Mutating a helical minibinder against a bacterial PBS lyase

The starting design is an 84-residue helical minibinder that lays its third helix across a bacterial PBS lyase, with support from its first helix.

Target sequence: MGLILFPAYRESEKPRCPFCGQPFGRPPEIKPKYEGDFYKWVCPCGAVGAYDTTGHNLGDALMEAIAFAYDDDWEKALAMEADKDYEIKYLDSYHAGDHRVLGGKTYKSGLGAFVFVKLKNLKFLH

Starting binder: QSEKERRKRLRRELKKMVRELAQARKMMEAGKPREAIKEIKKLMKKIRDFLKEAKADEEIQFKLKFLLYIAKKALRRARRAARQ

Binder Phe62, Phe66, Leu67 and Ile70 meet a hydrophobic, helical patch formed by target Leu62, Met63, Ile66, Trp74, Ala77 and Leu78. The first helix also leans on that tryptophan, and polar contacts line the edges. All structures and binding effects described here come from computation, and none is an experimental finding. Each step mutates the parent, meaning the best binder so far.

Step 1. Leucine 67 to phenylalanine comes with arginine 76 to glutamine. The leucine rests on target Trp74 and Leu78, while the arginine grazes target Tyr34 and Glu35. Once both are made, the predicted interaction weakens. Phe67 reaches the same partners and Gln76 has no lasting contact, so the added bulk seems to buy nothing. The parent stays.

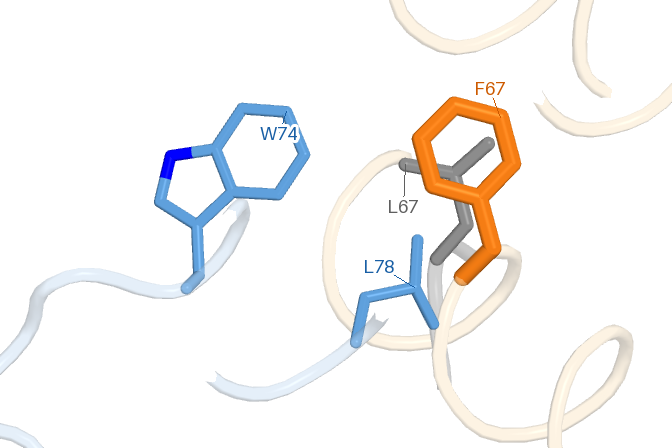
Leucine 67 to phenylalanine beside target Trp74 and Leu78, with the old side chain gray, the new one orange and target residues blue. Dashes in these pictures mark polar contacts in a single prediction; the text counts only contacts that most of the models share.

Step 2. Phenylalanine 66 to valine is paired with arginine 80 to glutamate. The ring sits among target Met63, Ile66, Ala77 and Leu78, and the arginine lies against target Tyr34. For this variant, predicted affinity declines steeply. The binder cannot be placed with confidence, so any explanation is tentative, but valine is probably too short to fill the ring's space.

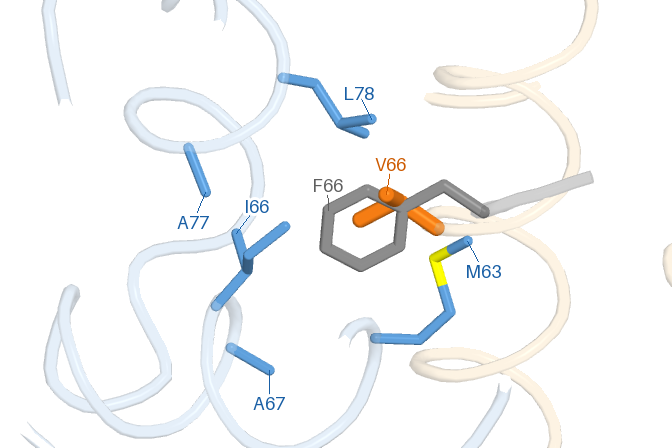
Phenylalanine 66 to valine, with target Met63, Ile66 and Leu78.

Step 3. Here isoleucine 60 to leucine and phenylalanine 66 to leucine are examined. The isoleucine is off the interface, and the ring occupies the hydrophobic patch. Predicted binding is diminished. Leu60 stays clear of the target, Leu66 no longer reaches target Ile66, and binder Lys63 stops packing against target Leu78. Thinner packing is a plausible cause.

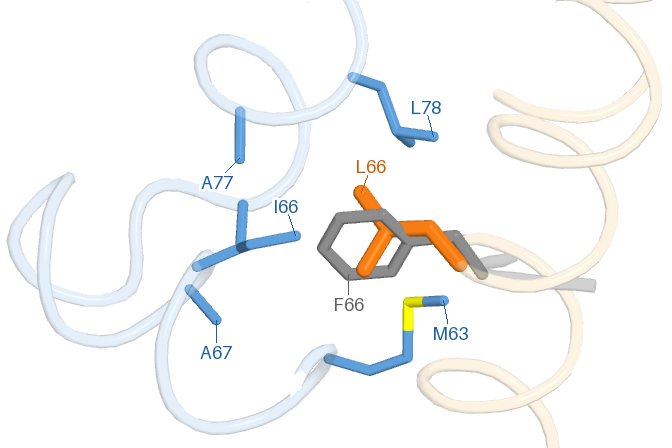
Phenylalanine 66 to leucine, with target Met63, Ala77 and Leu78.

Step 4. Glutamate 59 to glutamine alters a residue near the like-charged target Glu81, and phenylalanine 66 to tryptophan enlarges the ring on the patch. Applied together, they yield a much looser binder in the model. Gln59 only brushes the target. Trp66 keeps the ring's partners, but binder Leu67 loses target Trp74 and Leu78, suggesting that the indole crowds its neighbour away.

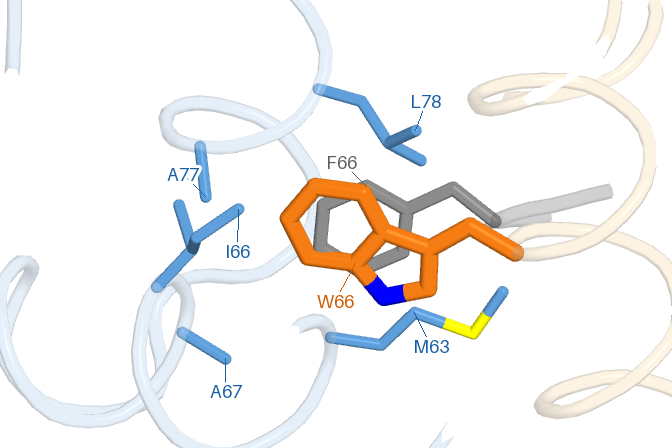
Phenylalanine 66 to tryptophan, with target Met63, Ile66 and Leu78.

Step 5. Phenylalanine 66 to leucine, on the patch, is joined by tyrosine 69 to tryptophan. The tyrosine lies across target Asp60, Met63 and Glu64, hydrogen-bonding to the last. Where both are made, predicted affinity falls sharply. Trp69 bonds to target Asp60 instead and leaves Glu64, while Leu66 misses target Ala77. The drop exceeds that of step 3, hinting that tyrosine fits this polar edge better.

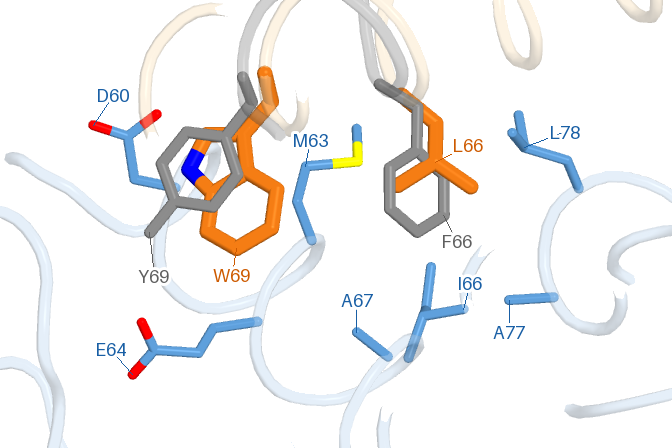
Tyrosine 69 to tryptophan and phenylalanine 66 to leucine, with target Asp60, Met63 and Glu64.

Step 6. Arginine 77 to histidine comes with arginine 80 to valine. The first has no lasting contact, and the second lies against target Tyr34. With these included, the binder is expected to outbind the parent. His77 and Val80 both meet target Tyr34, binder Tyr69 picks up target Phe38, and binder Phe66 adds target Ala67 and Trp74. Compact side chains may seat the helix better against the tyrosine's loop, though neither mutation can be credited alone. This becomes the parent.

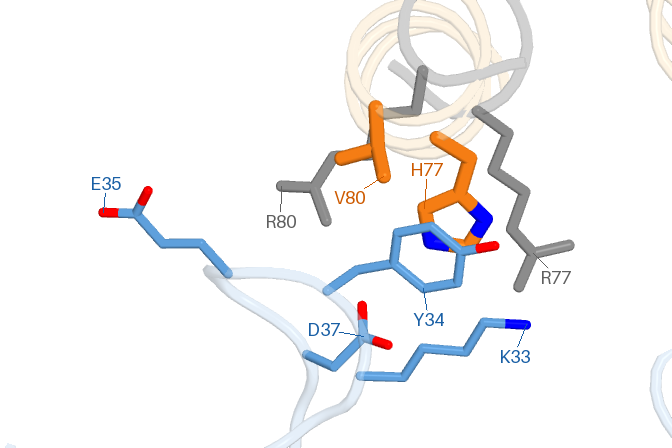
Arginine 77 to histidine and arginine 80 to valine, with target Tyr34 and Asp37.

Step 7. Leucine 21 to isoleucine changes a contact with target Trp74, and phenylalanine 66 to asparagine replaces the ring spanning the patch. Once they are made, the modelled interaction is badly undermined. Ile21 still meets the tryptophan, but Asn66 retains only target Met63. A small polar amide is probably a poor match for so greasy a surface.

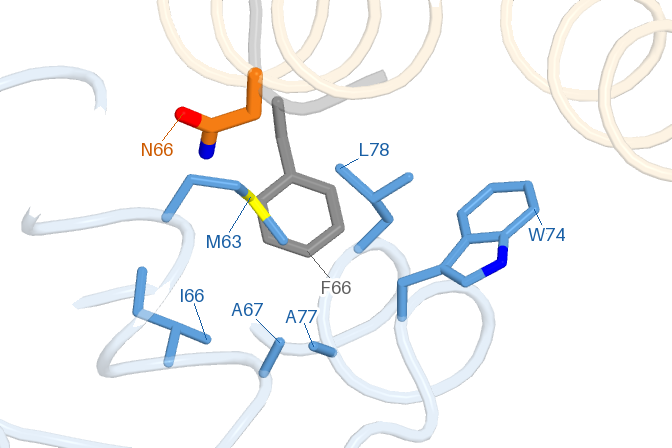
Phenylalanine 66 to asparagine, with target Met63, Trp74 and Leu78.

Step 8. Glutamate 59 to glutamine, beside target Glu81, is paired with valine 80 to glutamate, on target Tyr34. For this variant, computed affinity declines. Both new side chains merely skim those partners, although binder Lys63 regains a salt bridge to target Glu81. Lost packing on the tyrosine may outweigh any relief of repulsion.

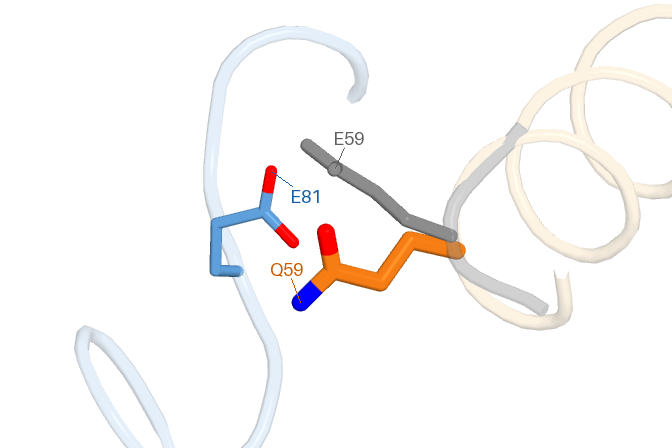
Glutamate 59 to glutamine beside target Glu81.

Step 9. Here valine 18 to leucine and phenylalanine 66 to alanine are examined. The valine touches target Trp74 and Glu75, and the ring covers the patch. Predicted binding is greatly diminished. Leu18 keeps only target Glu75, Ala66 keeps only target Met63, and binder Leu21, Arg25 and Leu67 all leave target Trp74. The hydrophobic centre appears to come apart.

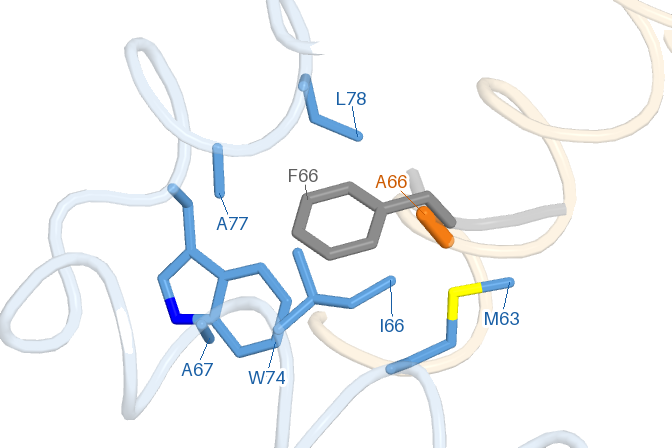
Phenylalanine 66 to alanine, with target Met63, Trp74 and Leu78.

Step 10. Lysine 72 to glycine and lysine 73 to arginine replace residues that form salt bridges with target Asp60 and Glu64, respectively. Together they yield a binder predicted to be about equivalent to the parent. Gly72 makes no lasting contact, while Arg73 bridges both target Glu64 and Asp72. The gain may offset the loss, or neither may matter much. The parent is retained.

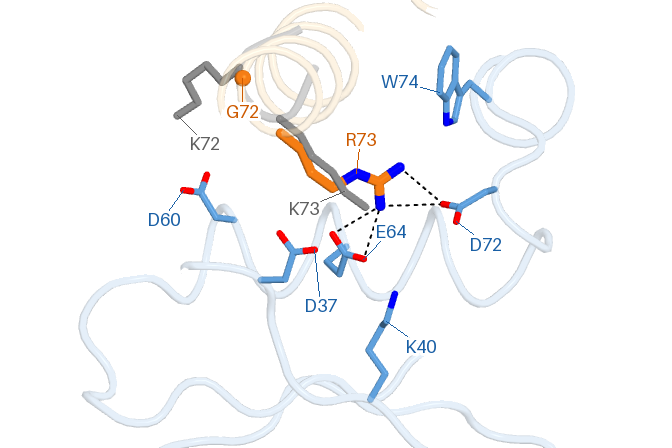
Lysine 73 to arginine and lysine 72 to glycine, with target Asp60, Glu64 and Asp72.

Step 11. Glutamate 59 to leucine, near target Glu81, accompanies phenylalanine 62 to proline. That ring rests on target Leu62, Met63 and Ile66. Where both are made, expected affinity plunges. Leu59 hardly reaches the glutamate, Pro62 has no steady partner, and binder Tyr69 and Arg76 lose packing farther along. Proline removes the ring and probably distorts the helix too.

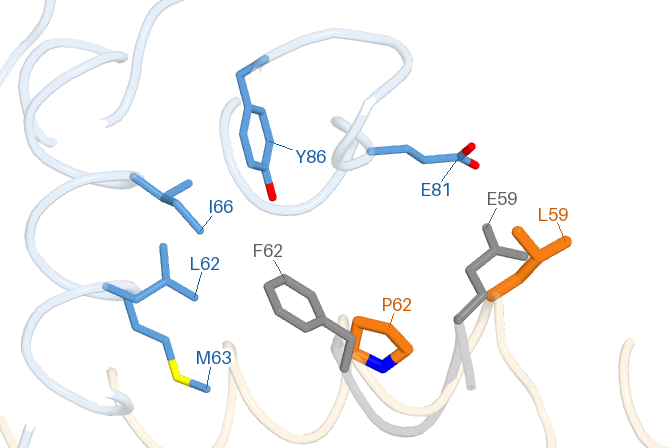
Phenylalanine 62 to proline and glutamate 59 to leucine, with target Leu62, Ile66 and Glu81.

Step 12. Leucine 21 to asparagine changes a contact with target Trp74, and phenylalanine 62 to histidine changes the ring on target Leu62, Met63 and Ile66. With these included, the binder is predicted to underperform the parent by a wide margin. Asn21 lets go, and His62 only grazes target Ile66 and Tyr86. Both sites likely prefer nonpolar side chains, though their shares cannot be separated.

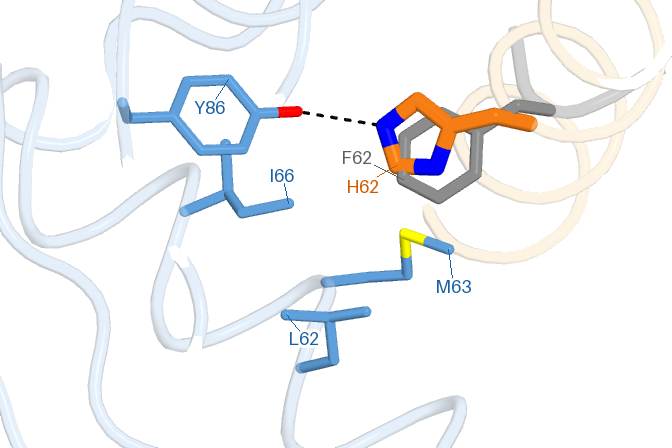
Phenylalanine 62 to histidine, with target Leu62, Met63, Ile66 and Tyr86.

Step 13. Histidine 77 to arginine and valine 80 to alanine alter the pair resting on target Tyr34. Once they are made, the predicted interaction is undermined. Arg77 still meets the tyrosine, but Ala80 does not, and binder Tyr69 loses target Phe38. This supports the idea that the parent's pair helps seat the helix.

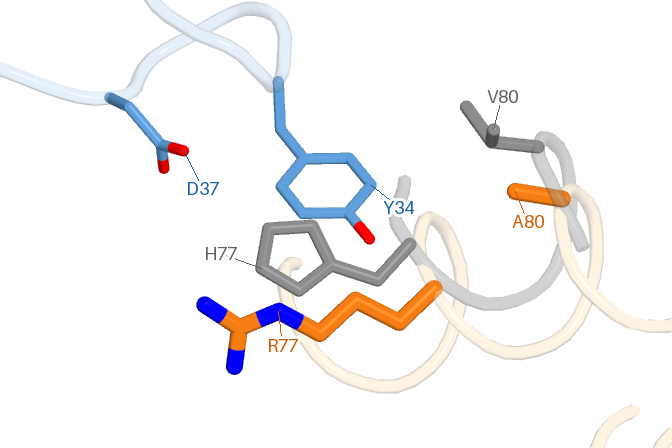
Histidine 77 to arginine and valine 80 to alanine, with target Tyr34 and Asp37.

Step 14. Lysine 72 to methionine comes with arginine 76 to tyrosine. The lysine pairs with target Asp60, while the arginine now bonds to the backbone of target Glu35, lies on Gly36 and forms a salt bridge with Asp37. For this variant, modelled affinity declines. Tyr76 settles against target Tyr34, which Met72 just brushes. Since step 10 tolerates losing the lysine, the arginine's hold on this acidic loop is the likelier loss.

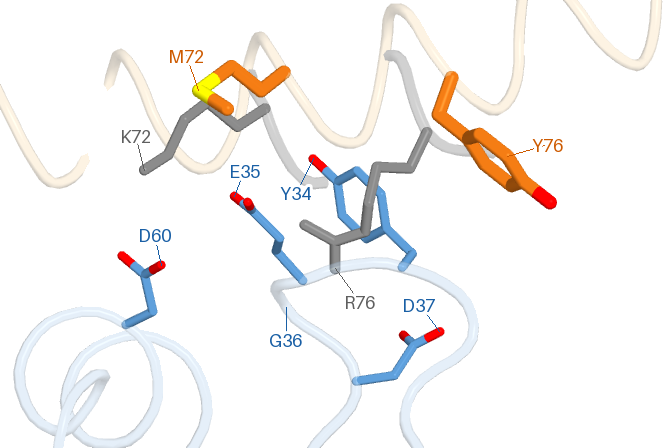
Arginine 76 to tyrosine and lysine 72 to methionine, with target Tyr34, Glu35, Asp37 and Asp60.

Step 15. Here glutamate 59 to arginine and leucine 67 to proline are examined. The glutamate faces target Glu81, and the leucine touches target Trp74. Computed binding is severely diminished. Arg59 does form a salt bridge with that glutamate, but Pro67 only skims target Leu78, and binder Phe62 loses target Ile66. A mid-helix proline probably costs more than the charge pair can repay.

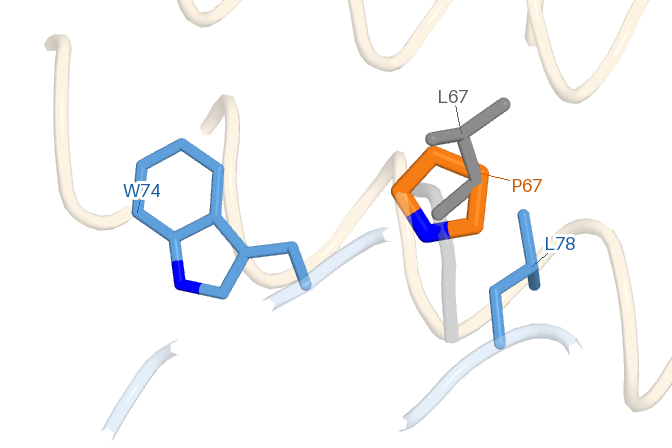
Leucine 67 to proline, with target Trp74 and Leu78.

Step 16. Phenylalanine 66 to leucine, on the patch, is paired with isoleucine 70 to leucine, on target Trp74. They yield a binder predicted to roughly match the parent. Leu66 holds only target Met63 and Leu78, but Leu70 touches both target Trp74 and Leu78, perhaps compensating for the smaller neighbour. Neither mutation is carried forward from this step.

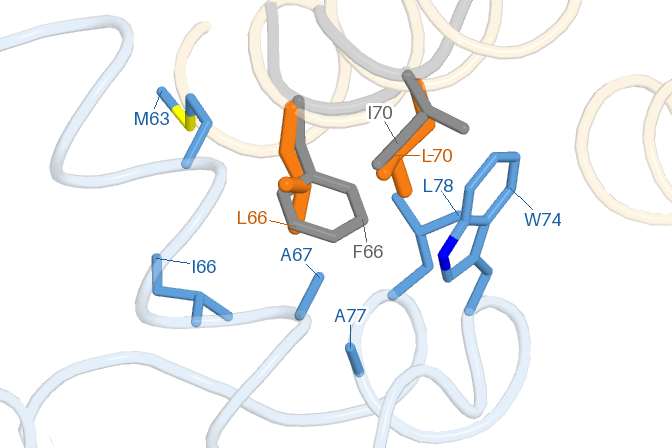
Phenylalanine 66 to leucine and isoleucine 70 to leucine, with target Met63, Trp74 and Leu78.

Step 17. Isoleucine 70 to leucine, on target Trp74, comes with alanine 81 to glutamate, at a position without lasting contacts. Where both are made, predicted affinity climbs. Leu70 again adds target Leu78, and the binder's new Glu81 forms a salt bridge with target Lys33 and a hydrogen bond with target Tyr34. Fuller packing and a polar anchor at the helix end could each contribute. This becomes the parent.

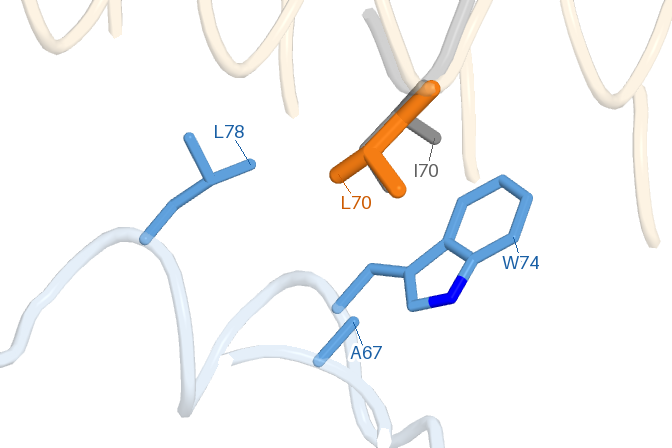
Isoleucine 70 to leucine, with target Ala67, Trp74 and Leu78.

Step 18. Glutamine 23 to alanine and methionine 28 to phenylalanine change first-helix residues with no steady hold on the target. With these included, the binder is expected to underperform the parent. Phe28 grazes target Tyr34, while binder Lys63 loses bonds to target Met80 and Glu81, and binder Leu70 leaves target Leu78. The mutated residues' own contacts do not explain this.

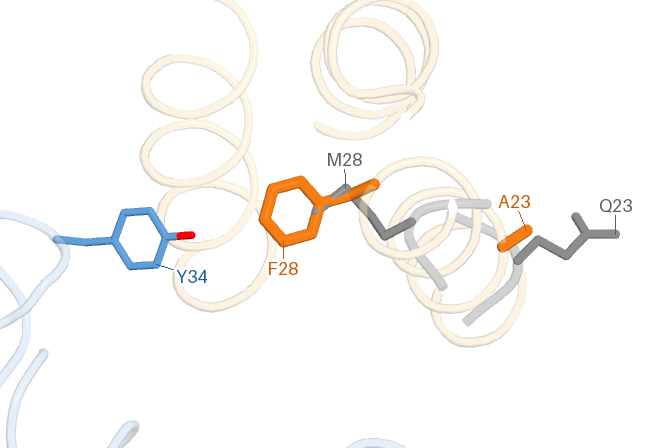
Methionine 28 to phenylalanine and glutamine 23 to alanine, with target Tyr34.

Step 19. Methionine 28 to phenylalanine, off the interface, is combined with phenylalanine 66 to leucine, on the patch. Once both are made, the predicted interaction is essentially preserved. Phe28 again skims target Tyr34, and Leu66 keeps just target Met63 and Leu78. As in step 16, leucine seems adequate here when binder Leu70 is present. The parent stays.

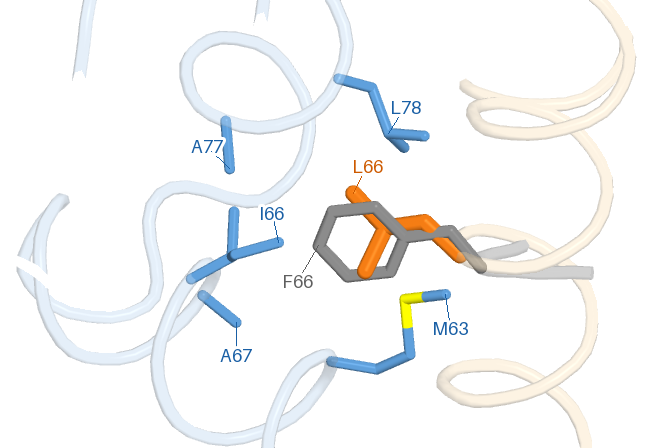
Phenylalanine 66 to leucine, with target Met63, Ile66 and Leu78.

The best design is that of step 17, carrying Leu70, His77, Val80 and Glu81. Its interface is modelled with confidence, and it is predicted to bind far better than the start.

Final binder: QSEKERRKRLRRELKKMVRELAQARKMMEAGKPREAIKEIKKLMKKIRDFLKEAKADEEIQFKLKFLLYLAKKALRHARVEARQ

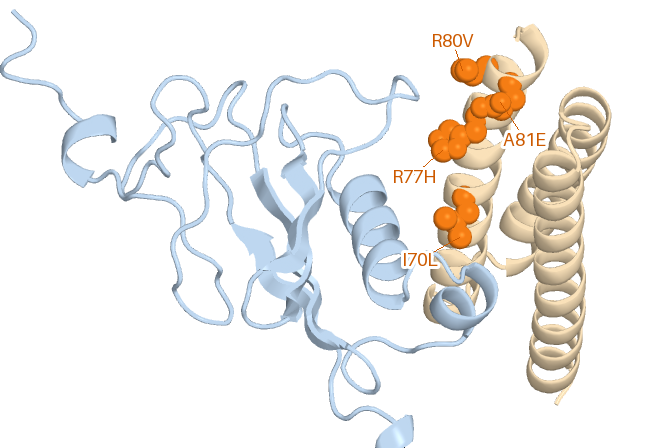
The final complex, with the target pale blue, the binder pale orange and side chains that differ from the start as orange spheres.

For this target, the predictions favor a hydrophobic centre on an unbroken helix. Binder Phe62 and Phe66 cover the surface around target Met63, while binder Val18, Leu21, Leu67 and Leu70 gather around target Trp74 and Leu78. Leucine can stand in at 66, but holds level only in variants with Leu70.

At the edges, the favored binder has Lys63 facing target Glu81 and the nearby backbone, Tyr69 and a basic residue at 73 facing target Glu64, and Arg76 on the acidic loop. Binder His77, Val80 and Glu81 surround target Tyr34, with the glutamate also reaching target Lys33.

With the caution that mutations come in pairs, the predictions argue against small, polar or oversized residues at binder position 66, polar ones at 21 and 62, tryptophan at 69, glutamate or alanine at 80, and proline within the third helix. Whether removing the like charge at binder position 59 helps on its own remains open.